Engineer: One isoleucine on a target helix lies under both framework and CDR2 side chains of this nanobody. The target is an ANTAR domain-containing protein from Aneurinibacillus danicus.

Target sequence: MDMTKEIHQLKIRLKERKVIDKAKEILAELKNISLAEAYQMLRLKAMSDRQSIETVSRSIVTAYDLIQIEKGKSKNHS

Starting nanobody: QVQLVESGGGLVQAGGSLTLSCVASGRTESIEAYGWFRQAPGKEREFVAAIIVAMDAGNYADSVKGRFTISRDDAKNTVYLQMNSLKPEETAVYYCAAYELEPDGGGLRPEDYWGQGTQVTVSS

A model of the two together, with the target as the first chain:
Amino acid sequence: MDMTKEIHQLKIRLKERKVIDKAKEILAELKNISLAEAYQMLRLKAMSDRQSIETVSRSIVTAYDLIQIEKGKSKNHS
Amino acid sequence: QVQLVESGGGLVQAGGSLTLSCVASGRTESIEAYGWFRQAPGKEREFVAAIIVAMDAGNYADSVKGRFTISRDDAKNTVYLQMNSLKPEETAVYYCAAYELEPDGGGLRPEDYWGQGTQVTVSS
């Protein structure tokens, strides 16, 4: 029995779920929509681009995180 | 690889409106986000707004939220900043920036692409 492989697969699924959840939250905030509507937008974008929801979600999260870094730099302003 | 050219700056009275444009050219398909920044004399550059290309999702500094709108026309490779209810303290040079993902799908993208800026002057 390979308990180490099962734990590894569970960790992978948790990571994928976390990035999708973060992308939903970002879209809901930026577009002022529900989490359910945000998930539907992610799903439709993934289908249109022939990509996984995880891939679309990573793109959104990466762009958002860079924008937040830039916003943090600007908060030094009086 | 990517060139950004801002336009639309000028003189406007307080309470007025102005639309800035940023035309992107070159290898633009890898751009994940565009941003607008501004720098007033004697101050550090500050973030104004950004748009996430994948979903055309705008993000704003608190000081401009509700008055400024960022948008994009993909066919023209152009990013717009609509500025309404302008205040004298918003007098600055406004810069367009672009953020790209590395070709291998790597991590952080450098801020390699900036325009030369366009002056906005808001008189009281």

Analyst: That isoleucine is the target's I67, numbering sequentially along each chain rather than by an antibody scheme. Every structure and binding change here is a computed prediction, not an experimental observation. Each substitution is made on the binder and compared with the template, the best design so far.

Engineer: Y99 in CDR3 rests against the target's L66 and E70. Is binding preserved, improved or reduced following Y99->R?

Analyst: Greatly reduced, in the prediction, and no reliable pose emerges. Arginine might seem a partner for E70, but its charge probably suits the neighboring L66 poorly.

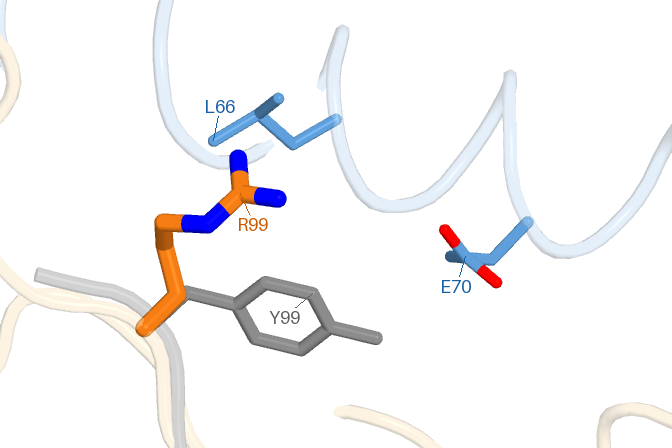
Y99->R overlaid on the earlier pose near L66 and E70, with the old side chain gray, the new one orange and target residues blue. Dashes in these pictures mark polar contacts in a single prediction; the description keeps to bonds found in a majority of the models.

Engineer: I52 in CDR2 sits among the target's I60, A63, Y64 and I67. Is I52->T better, worse or a tie?

Analyst: Predicted to be far worse, with no trustworthy placement. Threonine keeps the branching but likely brings a hydroxyl into a patch that favors hydrocarbon.

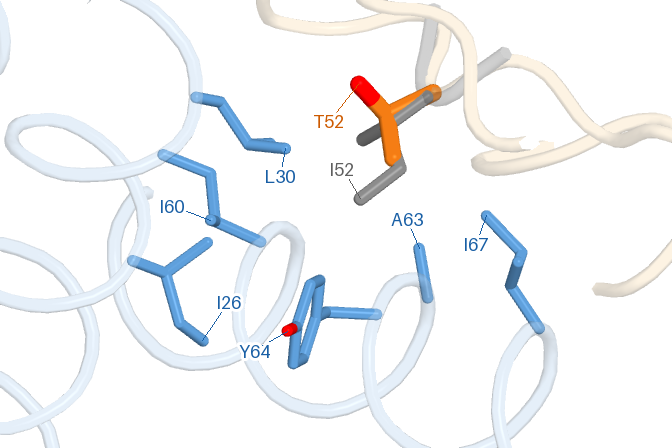
I52->T beside target residues I60, A63, Y64 and I67.

Engineer: E32 in CDR1 hydrogen-bonds to the target's S59. Is E32->L a gain, a loss or neutral?

Analyst: A predicted gain, so this becomes the template. Leucine packs against S59 and T62, which apparently outweighs the hydrogen bond and avoids partly burying an acid.

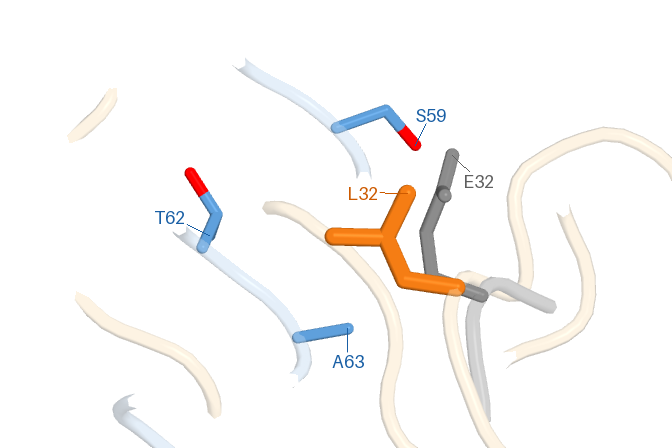
E32->L with the target's S59, T62 and A63.

Engineer: Y99 now leans on the target's E70. What does Y99->L mean for binding?

Analyst: Modelled binding becomes stronger, and we keep L99. It only grazes the target's I67, so contacts hardly explain the gain. A smaller nonpolar side chain may fit more easily than tyrosine or arginine.

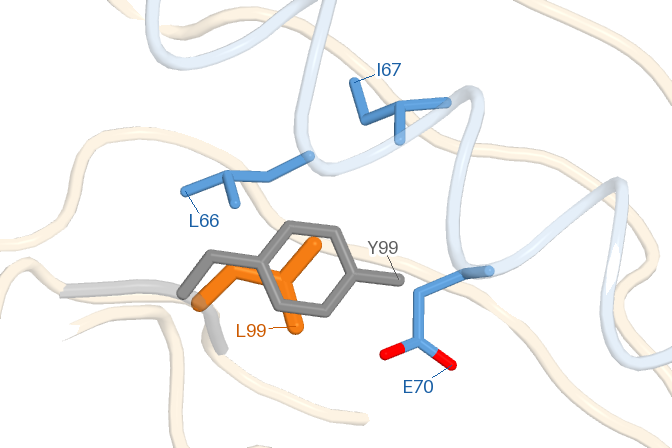
Y99->L near the target's L66, I67 and E70.

Engineer: P110 in CDR3 just brushes the target's E70. What does P110->L do to the interaction?

Analyst: It loosens the predicted interaction, so proline stays. Leucine does reach the target's L66, but its bulk may disturb how the loop sits.

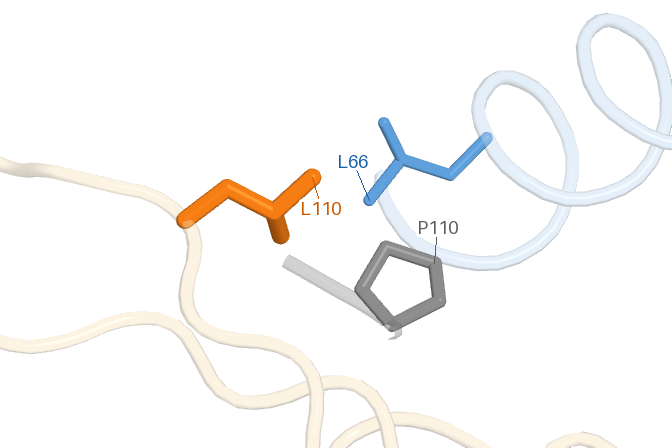
P110->L by the target's L66, with the old binder overlaid on the new pose.

Engineer: M55 in CDR2 contacts the target's L27, M41, K45 and I60, and its backbone hydrogen-bonds to K31. Does M55->K preserve, improve or reduce binding?

Analyst: It sharply reduces predicted binding and leaves the pose uncertain. Lysine is similarly long and flexible, but would presumably put a positive charge in a greasy pocket bordered by target lysines.

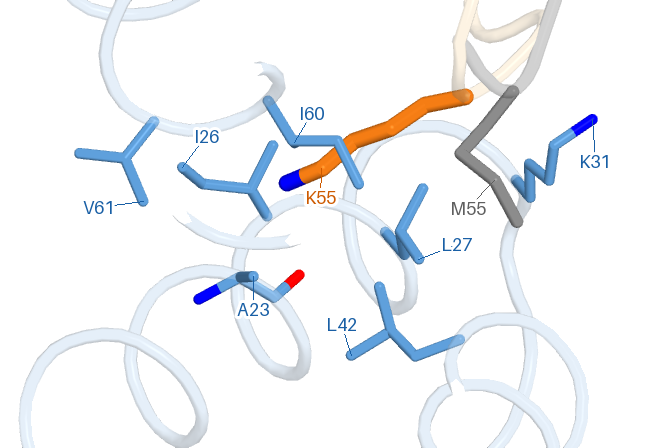
M55->K overlaid on the earlier pose, among target residues including L27, K31 and I60.

Engineer: Back to P110 and its faint contact with the target's E70. How would you tag P110->G?

Analyst: A predicted tie, so the template stands. Glycine skims the target's L66. Proline's rigidity seems dispensable, which suggests leucine's problem is size.

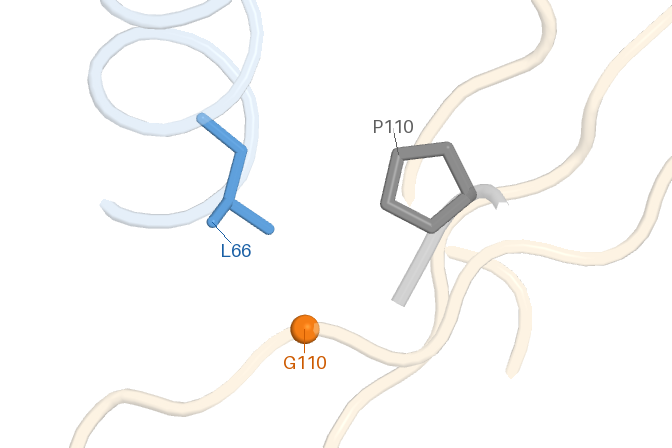
P110->G near the target's L66, with the old binder overlaid on the new pose.

Engineer: I52 still nestles against the target's I60, A63, Y64 and I67. Gain, loss or neutral for I52->V?

Analyst: A predicted loss. Valine keeps I60 and A63 but no longer reaches Y64 or I67. Binder L101 picks up target T62, while binder Y60 loses its backbone hydrogen bond to K71 and binder D62 its salt bridge to K75. The shorter side chain may contribute, though those distant changes blur the cause.

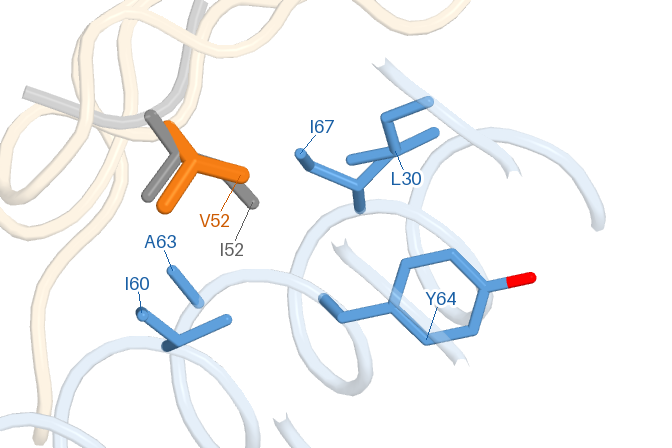
I52->V with target residues I60, A63, Y64 and I67.

Engineer: L32 lies against the target's T62. What consequence does L32->R have?

Analyst: Essentially none in the prediction, and leucine stays. Arginine packs on the target's A63 and L66, perhaps using its hydrocarbon stem as a stand-in for leucine. Binder L101 gains T62, but the same links to K71 and K75 disappear.

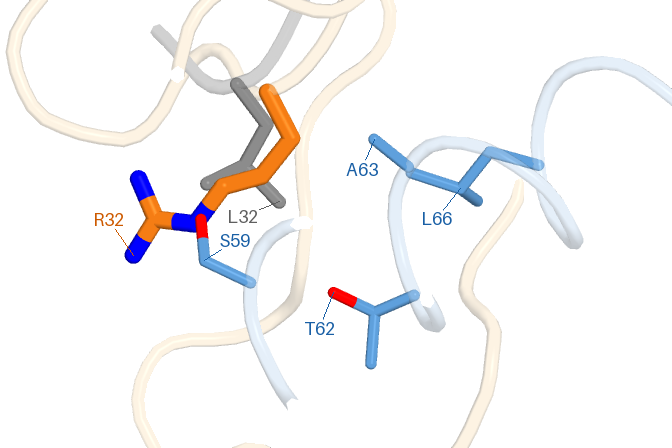
L32->R beside the target's S59, T62, A63 and L66.

Engineer: What does I52->S do, at that position facing the target's I60, A63, Y64 and I67?

Analyst: It greatly loosens the modelled interaction, and no dependable pose remains. Serine is small and polar, so, like threonine, it probably leaves this nonpolar patch poorly covered.

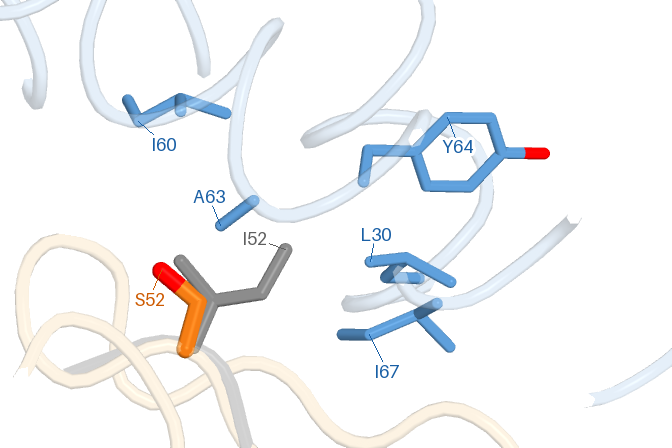
I52->S overlaid on the earlier pose near the target's I60, A63, Y64 and I67.

Engineer: A54 in CDR2 makes only glancing contact with the target's K45, S59 and I60. Is binding preserved, improved or reduced with A54->V?

Analyst: Improved, as computed, and V54 joins the template. Valine settles against K45 and I60, likely filling space that alanine leaves open. Binder L101 also gains target T62, while binder D62 loses its salt bridge to K75.

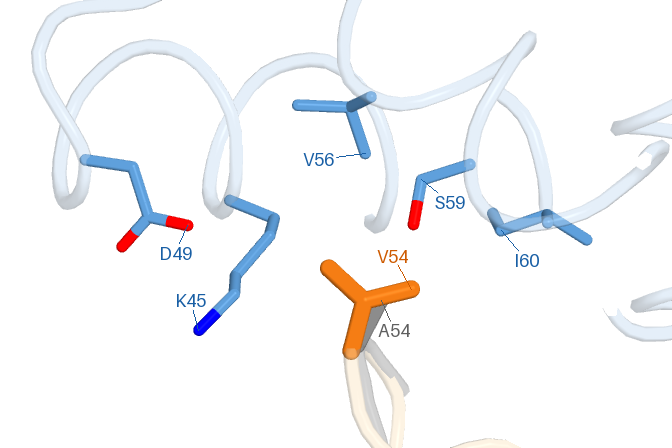
A54->V among target residues K45, V56, S59 and I60.

Engineer: With V54 against the target's K45 and I60, is V54->W better, worse or a tie?

Analyst: Far worse, by prediction. Tryptophan additionally reaches the target's L27, L42 and V56, but binder M55 loses M41 and K45, and binder A33 loses I67. The ring seems to crowd its neighbor out of the pocket, a cost that the restored salt bridge to K75 does not offset.

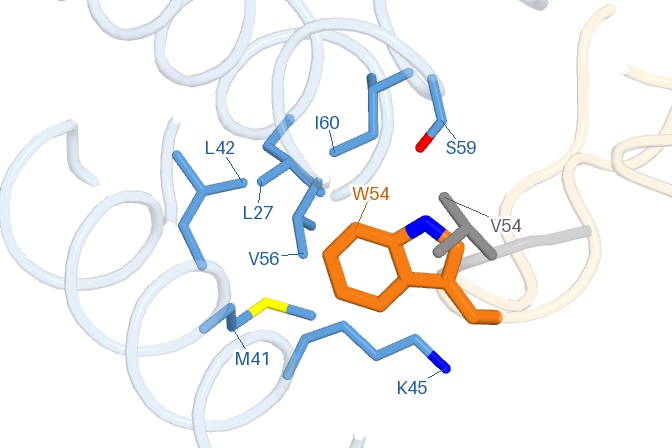
V54->W with target residues including L27, L42, K45, V56 and I60.

Engineer: D56 in CDR2 scarcely meets the target's K31. How do you label D56->W?

Analyst: A large predicted loss. Tryptophan also just grazes K31, while binder L101 and L108 lose the target's T62 and L66. Local contacts don't explain this; aspartate may support the loop's shape or suit the nearby positive charge.

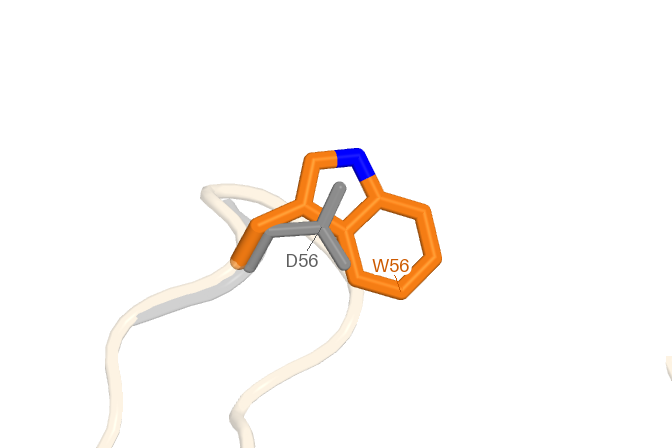
D56->W, with no target residue close enough to be drawn.

Engineer: A57 in CDR2 touches the target's L30. What follows for binding from A57->L?

Analyst: Predicted binding is about unchanged, so alanine stays. Leucine adds the target's L27, K31 and I60, while binder L108 loses L66. The changes may cancel; broader contact need not mean a better design.

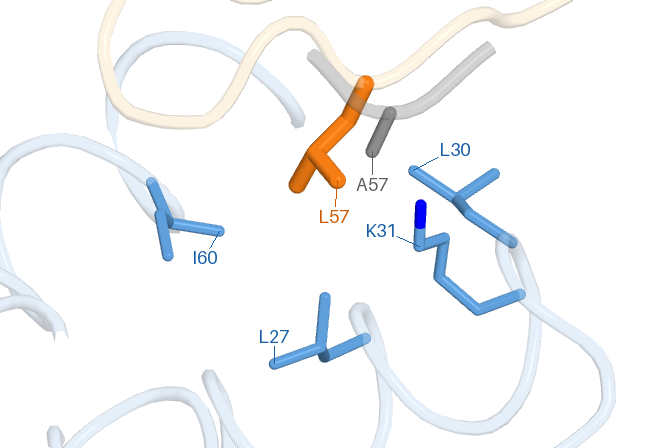
A57->L beside the target's L27, L30, K31 and I60.

Engineer: E111 in CDR3 begins near the target's like-charged E70, and now just brushes K73. What does E111->Q do to the interaction?

Analyst: It tightens the predicted interaction, and we carry Q111 forward. Glutamine makes no lasting target contact. Binder P110 takes over L66 from L108, binder D112 moves against E70, and hydrogen bonds to S74 and K71 vanish. Shedding negative charge near E70 may help, but with D112 approaching, the contacts give no clear explanation.

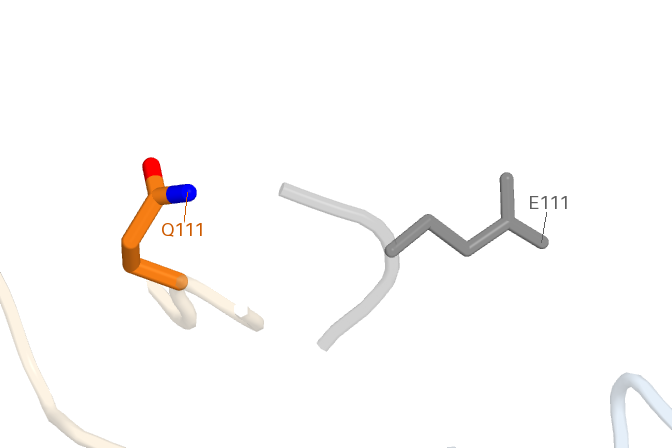
E111->Q, with the old binder overlaid on the new pose and no target residue close enough to be drawn.

Engineer: L101 in CDR3 rests on the target's T62. Is binding preserved, improved or reduced following L101->I?

Analyst: Preserved, in the prediction, and the template keeps leucine. Isoleucine holds T62 and adds L66, so either shape appears acceptable here.

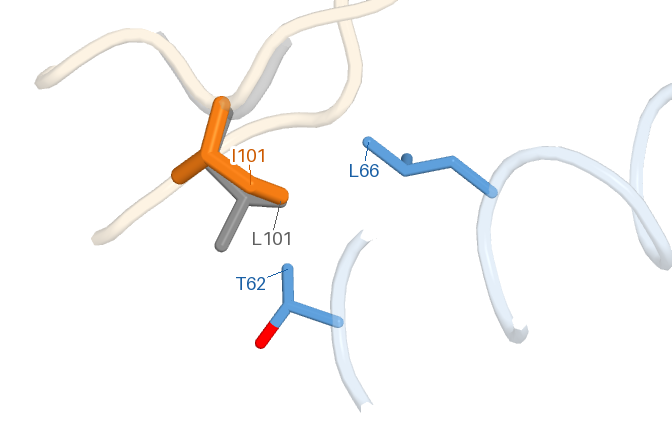
L101->I with the target's T62 and L66.

Engineer: L32 now spans the target's T62, A63 and L66. Better, worse or a tie for L32->I?

Analyst: Predicted to be much worse. Isoleucine retains T62 and A63 but misses L66. Binder V54 loses S59 and binder L99 loses I67 and E70, although hydrogen bonds to K31 and K71 return. Branching next to the backbone, which leucine and arginine lack, may upset the neighboring loops.

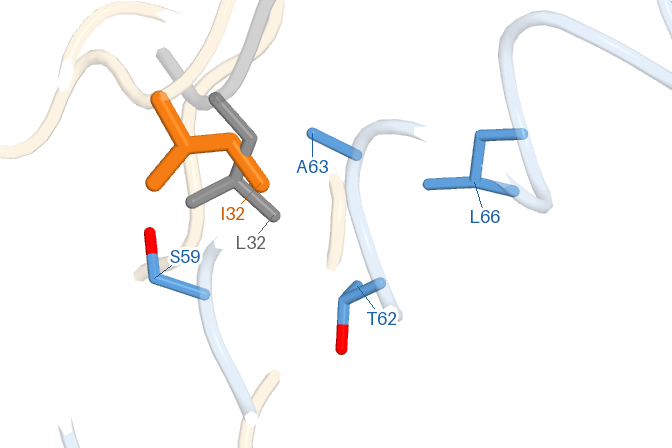
L32->I near the target's S59, T62, A63 and L66.

Engineer: On this template, I52 still contacts the target's I60, A63, Y64 and I67. Is I52->V a gain, a loss or neutral here?

Analyst: Neutral in the prediction, so isoleucine stays. Valine again gives up Y64 and I67, but this time nothing else is lost. The cost of shortening this side chain seems to depend on the surrounding design.

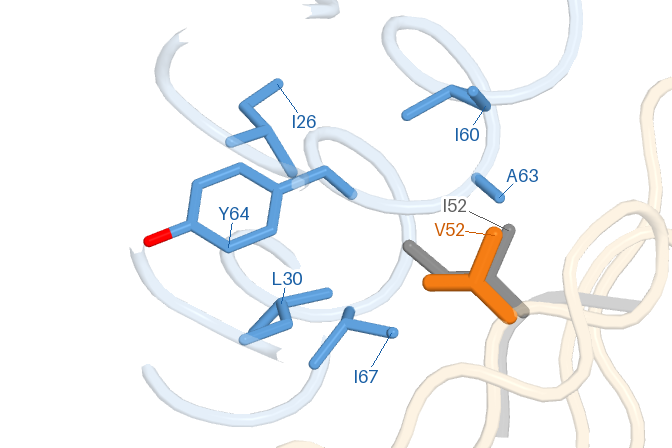
I52->V on the later template, with the target's I60, A63, Y64 and I67.

Engineer: Which design comes out best overall?

Analyst: The one with E32->L + Y99->L + A54->V + E111->Q. It is predicted to bind far better than the start, with a confidently modelled interface.

Final nanobody: QVQLVESGGGLVQAGGSLTLSCVASGRTESILAYGWFRQAPGKEREFVAAIIVVMDAGNYADSVKGRFTISRDDAKNTVYLQMNSLKPEETAVYYCAALELEPDGGGLRPQDYWGQGTQVTVSS

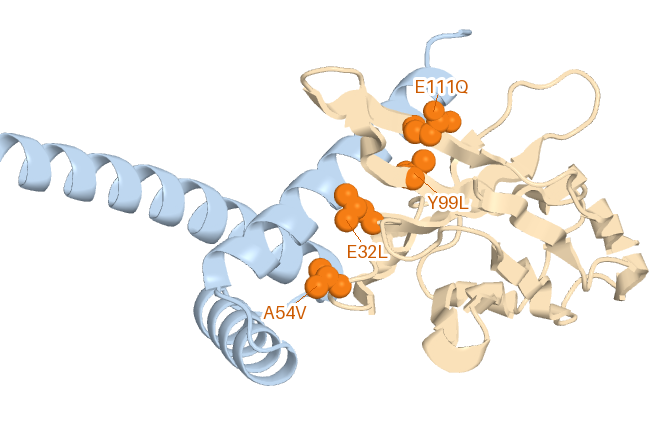
The final complex, with the target pale blue, the binder pale orange and the side chains that differ from the start as orange spheres.

Engineer: So what does this target want from a binder?

Analyst: The predictions favor well-fitted nonpolar side chains along its helices. Binder I52 covers the target's I60, A63, Y64 and I67, with A33, F47 and A50 also gathered around I67. Binder M55 occupies the pocket formed by L27, M41, K45 and I60, with a modest valine beside it at 54. Leucine at 32 covers the target's T62, A63 and L66, though arginine is tolerated, and leucine at 99 lies over L66, I67 and E70. Glutamine is preferred to glutamate at 111, while positions 57 and 101 allow some latitude.

The predictions argue against small polar residues at 52, positive charge at 55 or 99, tryptophan at 54 or 56, isoleucine at 32 and leucine at 110. They favor filling small gaps without displacing neighbors, even when some peripheral hydrogen bonds and salt bridges are lost.